A largely apolar protein surface with charges scattered around it poses a double problem: a binder must cover the hydrocarbon while accommodating polar groups that would otherwise face water. The site considered here, on a glycosyltransferase 2-like domain-containing protein from Sulfolobaceae, was of this kind, combining helices, strands and loops. The binder was a nanobody, numbered sequentially along its chain and not by an antibody scheme. All structures and binding outcomes were computed, with no measured affinities behind them.

Target sequence: MVFISVIITAHDRKDYLMQAVDSVLNQTLPKTEYEVIVVKNFDEYTKELEKKGVKVIVTSDKELGKKIVLGAQEAKGDIISLLEDDDLFLPKKLEKIKKIFQKKR

Starting nanobody: EVQLVESGGGLVQAGGSLRLSCAASGSVSNYKMTGWYRQAPGKQRVVVASITGGGRIDYSNSVKGRFTISRDNAKNTVYLQMNSLKPEDTAVYYCWLIPADGLLYWGQGTQVTVSS

Here is the predicted structure of the unmutated complex.
Amino acid sequence: MVFISVIITAHDRKDYLMQAVDSVLNQTLPKTEYEVIVVKNFDEYTKELEKKGVKVIVTSDKELGKKIVLGAQEAKGDIISLLEDDDLFLPKKLEKIKKIFQKKR
Amino acid sequence: EVQLVESGGGLVQAGGSLRLSCAASGSVSNYKMTGWYRQAPGKQRVVVASITGGGRIDYSNSVKGRFTISRDNAKNTVYLQMNSLKPEDTAVYYCWLIPADGLLYWGQGTQVTVSS
Repeated sequence: MVFISVIITAHDRKDYLMQAVDSVLNQTLPKTEYEVIVVKNFDEYTKELEKKGVKVIVTSDKELGKKIVLGAQEAKGDIISLLEDDDLFLPKKLEKIKKIFQKKR
Repeated sequence: EVQLVESGGGLVQAGGSLRLSCAASGSVSNYKMTGWYRQAPGKQRVVVASITGGGRIDYSNSVKGRFTISRDNAKNTVYLQMNSLKPEDTAVYYCWLIPADGLLYWGQGTQVTVSS
């Protein structure tokens, strides 16, 4: 079974983060087949995200690459997909990723 | 679709040097980020070095001053020059790349063993 980790990185754009998170939480892929990890350099929204079942990493690192790596170190997925906080996933994004990687195996 | 193939690992004495190479196939000219991580038996992945599409380079503290990451864009190849190797550098080294599609790709890994 393919498990997907979605890493959402956030930097100072607090207003857009929740929309990005919601786009990942509203996927056609069953929630048992993926996890969501938010890596951000600010503490706002941590409790709200955790209430939604999202794993949150707060770091002093502002650099995108370090935030991606911090998320990847905690990721349990066979596949890691990145979403930046100013973007959105379409509802079938994770389902399509799963199908592509199942064909390779 | 991206495929990554590592090479250059092996057995080396402490204080020695190795150069790892990672050749990428597929459409990778507009990558977001690439780099190296390592994993020792029974331990979690540890990022060693990274380079962004814009050329920003970062290292973990354990390798600063000893390792150098570089990229040859014409060959779609990223390198890790490892100098002053220590036994604690022993691990399987994986290259990784995030192209514009946002997916993380990694290779098969290459074993580096540093004897005391």

In the starting model, the binder's CDR3 formed backbone hydrogen bonds with the target strand carrying Ile80 and Leu82. CDR1 reached the target's Gly65 and Glu84, while CDR2 lay by Glu63 and Lys66. This design served as the current lead until a variant surpassed it, and each variant was built on the lead of the time.

For the R56S variant, in CDR2, the predicted affinity held steady. The binder's Arg56 had rested against the target's Glu63 in a salt bridge, whereas serine made no lasting contact. The ion pair apparently contributed little, as is common where water competes for both charges. The edit was not kept.

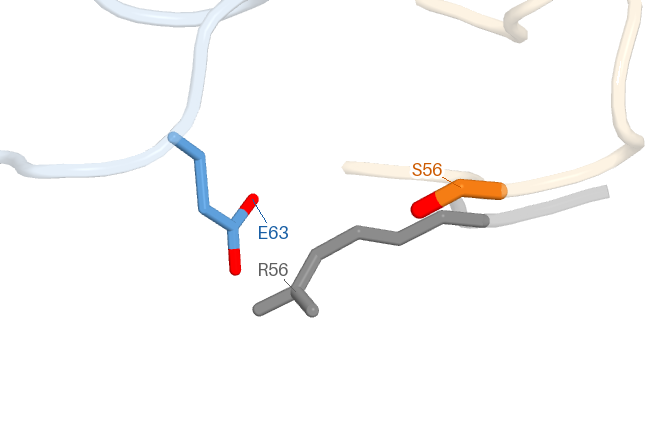
R56S beside the target's Glu63, with the old side chain gray, the new one orange and target residues blue. Dashes in these pictures mark polar contacts in a single prediction; the description keeps to bonds found in a majority of the models.

As for I98V, in CDR3, the binder ended up binding better in the prediction. Isoleucine had contacted the target's helical Ile68; valine met Leu82 on the strand instead, and the binder's Gln44 gained contact with the target's Gln73. Removing one carbon while retaining apolar character may have eased the fit. This variant became the current lead.

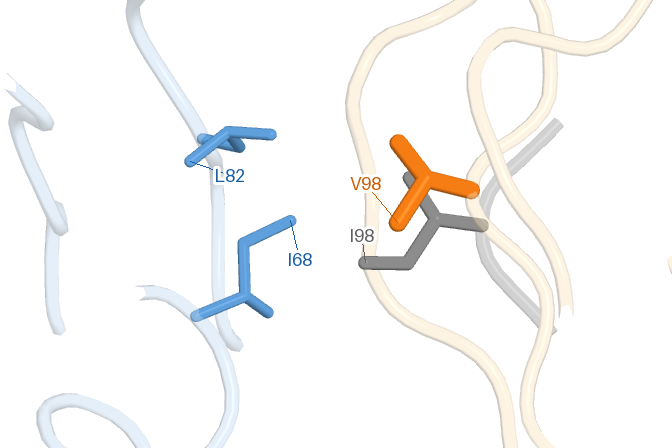
I98V with the target's Ile68 and Leu82.

The mutant combining G102T, L104I and Y105G, all in CDR3, was expected to bind far less avidly than the current lead. No reliable pose emerged, and it was discarded. The binder's Gly102 and Leu104 had hydrogen-bonded to the backbone of the target's Leu82 and Ile80, respectively, while Tyr105 had grazed Phe101. Two β-branched side chains and a flexible glycine might have disturbed this pairing, but their effects could not be separated.

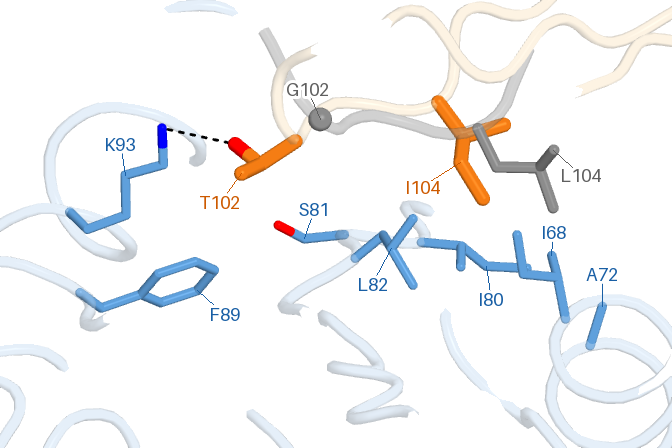
G102T and L104I with target residues including Ile68, Ile80, Ser81 and Leu82.

The M33A variant's predicted affinity for the target increased. In CDR1, methionine had lain against the target's Leu64 and Gly65, whereas alanine only brushed Leu64 and Ile68. Elsewhere, the binder's Lys32 regained a salt bridge with Glu84 present in the starting model, Trp96 met Ile68, and Leu103 met Ile97. A smaller residue plausibly let its neighbors settle closer, and the edit joined I98V in the current lead.

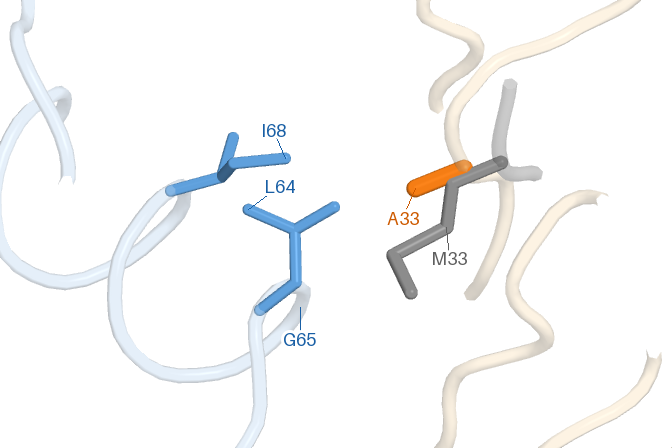
M33A with the target's Leu64, Gly65 and Ile68.

For the variant carrying A33V, R56L and L103S, one edit in each CDR, the computed strength of binding shrank sharply. It could not be placed on the target with confidence and was dropped. The binder's Ala33 and Arg56 had made only light contacts, but Leu103 had nestled against the target's Ser81, Ile97 and Phe101. Putting serine on this mostly apolar patch was one possible cause, and renewed crowding at position 33 another.

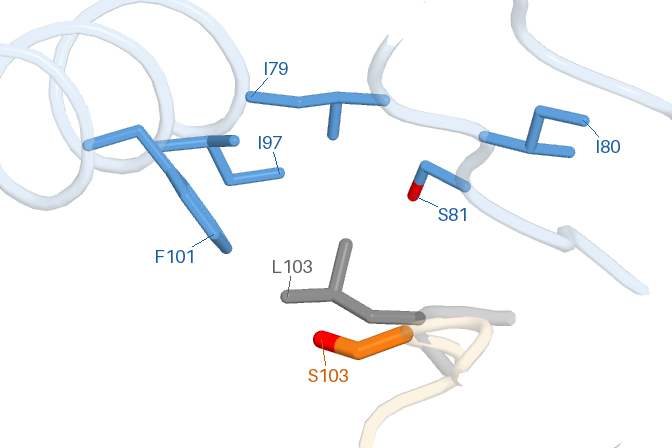
L103S laid onto the earlier design's pose, with the target's Ile79, Ile80, Ser81, Ile97 and Phe101.

For the K32H, W96V and G102Q variant, the predicted affinity declined steeply. Histidine in CDR1 traded the Glu84 salt bridge for contact with the target's Leu64 and Ile68. In CDR3, valine lost tryptophan's hold on Gly65 and Ile68, while glutamine kept the backbone bond to Leu82 and added a hydrogen bond to Lys93. The pose shifted, and the binder's framework exchanged contacts with Lys66 and Gln73 for others with Val69 and Ala72. The gains evidently did not cover the losses, and the current lead stood.

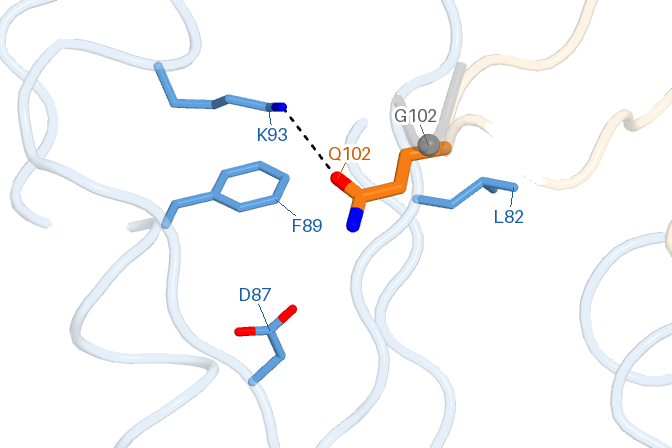
G102Q with the target's Leu82, Asp87, Phe89 and Lys93.

As for R56S, now made alongside I98V and M33A, the binder was predicted to bind about as well as before. Arginine had by then only skimmed the target's Glu63, and serine had no steady partner, although the binder's Asp58 gained a salt bridge with Lys66. The arginine again seemed dispensable, but the edit was not adopted.

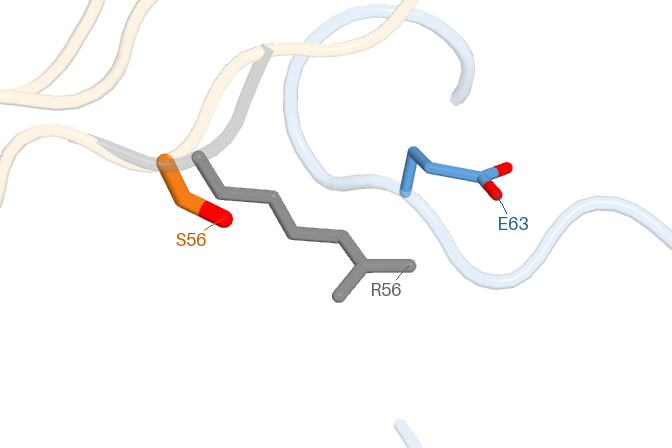
R56S near the target's Glu63.

The mutant with K32M, G102Y and L104G was expected to bind less avidly than the current lead. Methionine met the target's Leu64 and Ile68 in place of lysine's salt bridge, and tyrosine lay against Leu82 and hydrogen-bonded to Glu84. Both CDR3 backbone bonds survived in a shifted pose, but glycine could not cover Ile68 and Ile80 as leucine had. The lost charge or the lost apolar cover could have been responsible, and the variant was set aside.

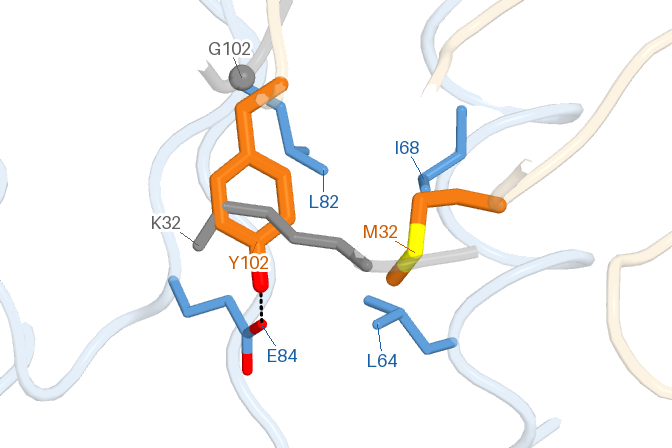
G102Y and K32M with the target's Leu64, Ile68, Leu82 and Glu84.

The G53S variant's computed affinity for the target decreased. Neither residue at this CDR2 position touched the target consistently, so the contacts offered no explanation. Glycine may have allowed a loop conformation less accessible to serine, and it was retained.

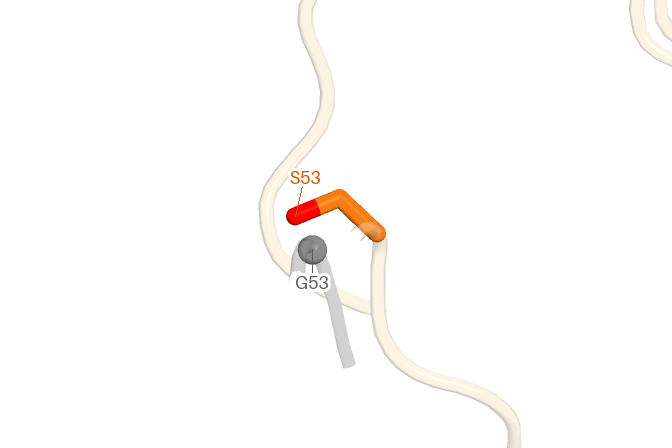
G53S, with no target residue close enough to be drawn.

For the A33W variant, the predicted strength of binding fell greatly. Where alanine had made glancing contacts, tryptophan spread across the target's Leu64, Ile68, Leu82 and Glu84. However, the salt bridges from the binder's Lys32 to Glu84 and from its Glu1 to the target's Lys104 disappeared. As with methionine, bulk here seemed to obstruct other interactions, and alanine stayed.

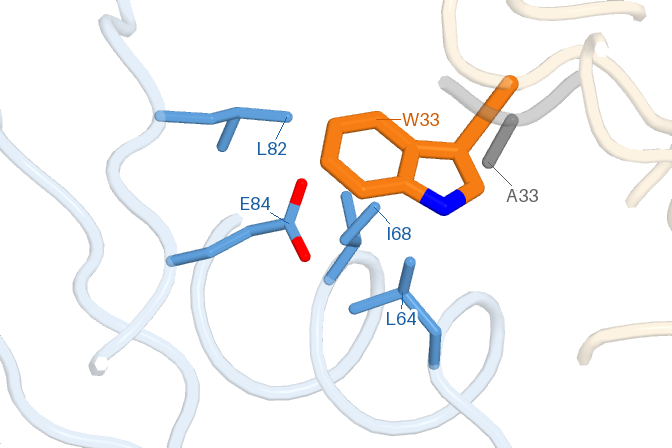
A33W with the target's Leu64, Ile68, Leu82 and Glu84.

For the K32M, S50T and V98T variant, the modelled affinity declined. Methionine still touched the target's Glu84 but could not pair with its charge. Threonine at CDR2 position 50 pressed closer to Gly65 than serine had, and threonine at 98 kept valine's contact with Leu82 while introducing a hydroxyl. Every variant lacking Lys32 had fared worse, though always with other edits present. None of these edits was kept.

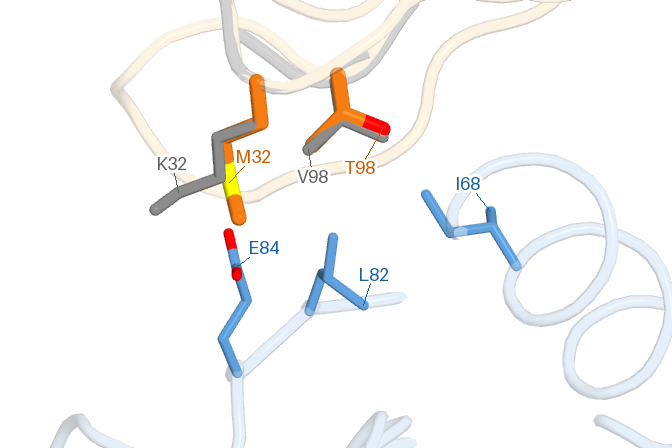
K32M and V98T with the target's Ile68, Leu82 and Glu84.

As for D58L, in CDR2, the binder ended up binding far worse in the prediction. Aspartate had sat close to the like charge of the target's Glu63; leucine removed that apparent repulsion and contacted both Glu63 and Lys66. Hydrocarbon was probably a poor partner for these charged groups, and it ruled out any ion pair with Lys66. The current lead was unchanged.

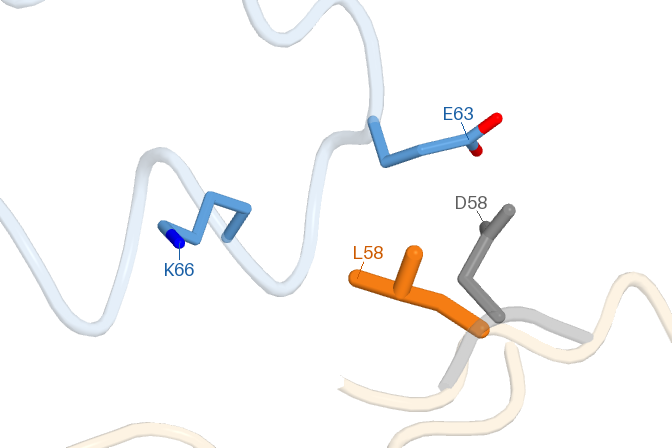
D58L with the target's Glu63 and Lys66.

The W96M mutant, altered at the base of CDR3, was expected to bind about as avidly as the current lead. Tryptophan had covered the target's Gly65 and Ile68, while methionine merely brushed Val69. The pose shifted so that the binder's Lys32 reached Leu64 and Ile68 and its Ala33 reached Gly65, at the cost of framework contacts with Lys66 and Gln73. CDR1 appeared to compensate for the missing ring, but the edit was not carried forward.

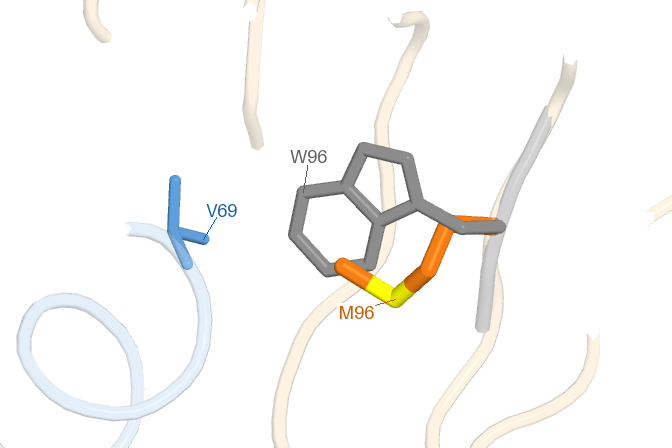
W96M near the target's Val69, with the old binder laid onto the new pose.

The D58I variant's predicted affinity for the target decreased markedly. Isoleucine retained contact with the target's Glu63 without aspartate's like charge, yet fared as leucine had. Similar results from two differently shaped side chains suggested that the difficulty lay in apolar character, and Asp58 remained.

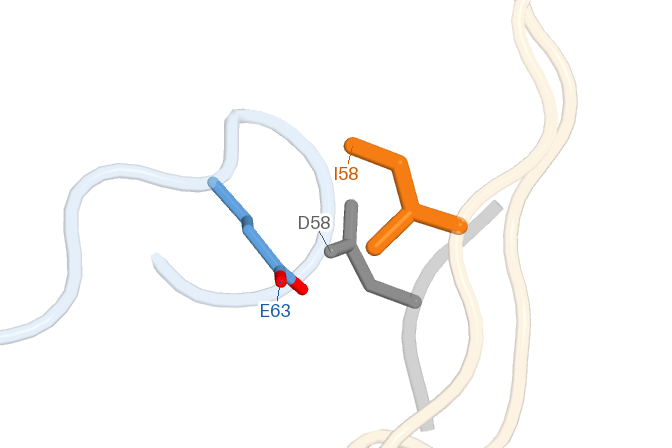
D58I with the target's Glu63.

For the V98D variant, the computed strength of binding shrank severely. Aspartate touched the target's Leu82 as valine had, and CDR3 even gained a backbone hydrogen bond from Gly102 to Ser81 and a contact from Leu104 to Leu82. Stripping water from a carboxylate in apolar surroundings probably cost more than these additions returned. Valine was retained.

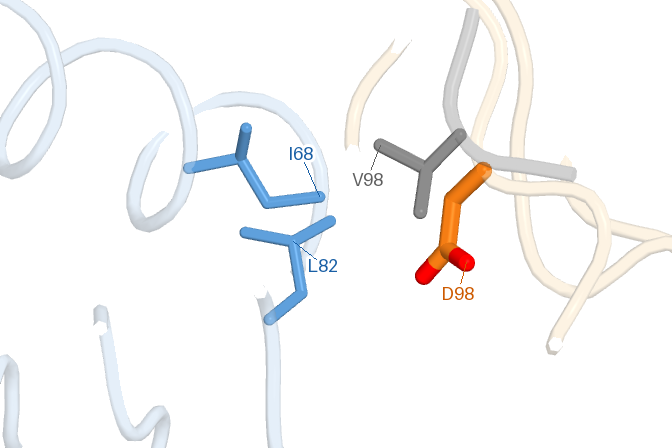
V98D with the target's Ile68 and Leu82.

For the L103V variant, in CDR3, the predicted affinity was essentially unchanged. The shorter side chain lost the target's Ser81 and Ile97 but kept Phe101, which the binder's Glu1 and Tyr105 now also contacted. The patch seemed to tolerate a smaller hydrophobic residue, although the current lead kept leucine.

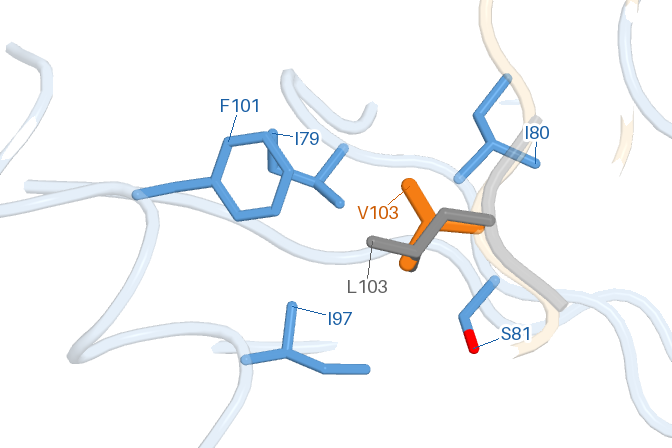
L103V with the target's Ile79, Ile80, Ser81, Ile97 and Phe101.

As for L104M, in CDR3, the binder was predicted to bind worse. Methionine preserved both the backbone bond and the side-chain contact with the target's Ile80, but met Ala72 where leucine had met Ile68. In this pose, leaving the larger apolar partner may have been a poor exchange. The edit was not taken up.

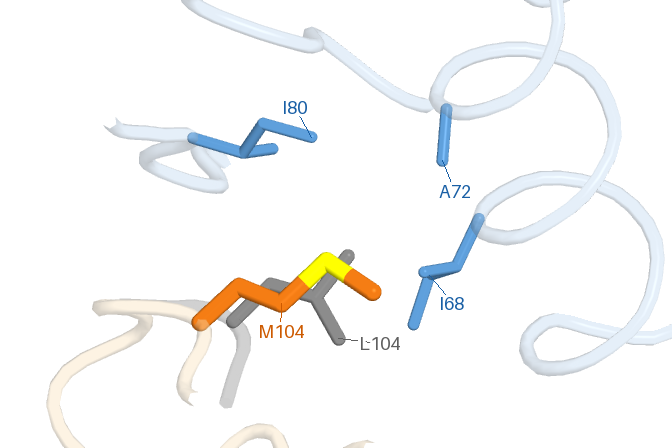
L104M with the target's Ile68, Ala72 and Ile80.

The mutant combining Y31F, R56S and W96L was expected to bind more avidly than the current lead. Position 31, in CDR1, made no steady contact before or after. Ser56 hydrogen-bonded to the target's Glu63, which arginine had only skimmed, and Leu96 lightly touched Ala72 in place of tryptophan's contacts with Gly65 and Ile68. The pose shifted: the binder's Lys32 reached Ile68, its Tyr37 contacted Ala72 and hydrogen-bonded to the backbone of Val69, and its Asp58 left the like charge of Glu63, while framework contacts with Lys66 and Gln73 were lost. A similar shift had accompanied W96V in a much poorer variant, so the movement alone could not explain the gain, nor could any single edit be credited. All three entered the current lead.

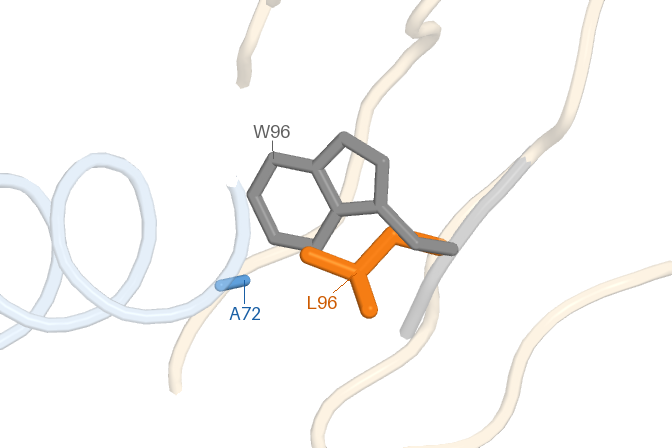
W96L near the target's Ala72, with the old binder laid onto the new pose.

The L104M variant's predicted affinity, with the edit made on this new lead, increased. Methionine kept leucine's backbone bond and side-chain contact with the target's Ile80, and the binder's Leu96 settled more closely against Ala72. Leu104 had already lost Ile68 in the shifted pose, so the substitution no longer sacrificed that contact, which may explain the reversal. The edit was kept.

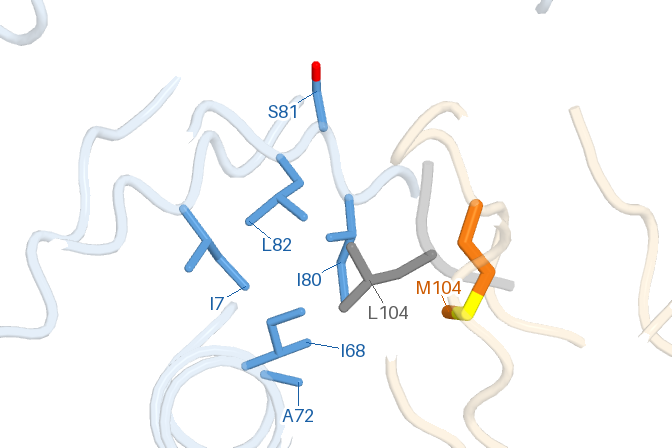
L104M with target residues including Ile68, Ala72, Ile80 and Leu82.

This variant was the best design overall, carrying Y31F, M33A, R56S, W96L, I98V and L104M. It had a confidently modelled interface and was predicted to bind far better than the starting nanobody.

Final sequence: EVQLVESGGGLVQAGGSLRLSCAASGSVSNFKATGWYRQAPGKQRVVVASITGGGSIDYSNSVKGRFTISRDNAKNTVYLQMNSLKPEDTAVYYCLLVPADGLMYWGQGTQVTVSS

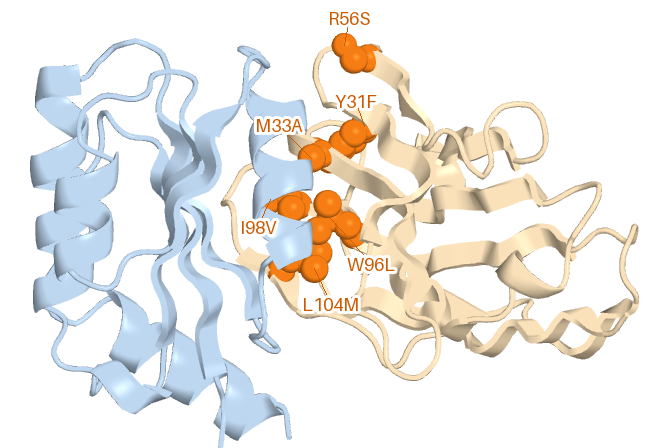
The whole final complex, with the target pale blue, the binder pale orange and the side chains that differ from the start as orange spheres.

The predictions favored a binder that paired its backbone with the target's strand and fitted modest apolar side chains against the adjoining helix. In the final model, the binder's Gly102, Met104 and Trp106 formed backbone bonds with Leu82, Ile80 and Asp78, while its Leu103 and Tyr105 reached the target's Ile97 and Phe101, respectively. Facing the target's Gly65, Ile68, Val69 and Ala72, the preferred residues were alanine at 33, valine at 98 and, in combination with other edits, leucine at 96, supported by framework Tyr37 and Val47. Position 103 accepted leucine or valine, and the better choice between leucine and methionine at 104 depended on the surrounding design.

Around this center, the favored design answered charges with polar partners: the binder's Lys32 for Glu84, Asp58 for Lys66, and Thr52 and Ser56 for Glu63. The predictions argued against bulk at 33, a carboxylate at 98, aliphatic side chains at 58 and serine in place of Gly53, and less directly against removing Lys32, even where such edits added contacts.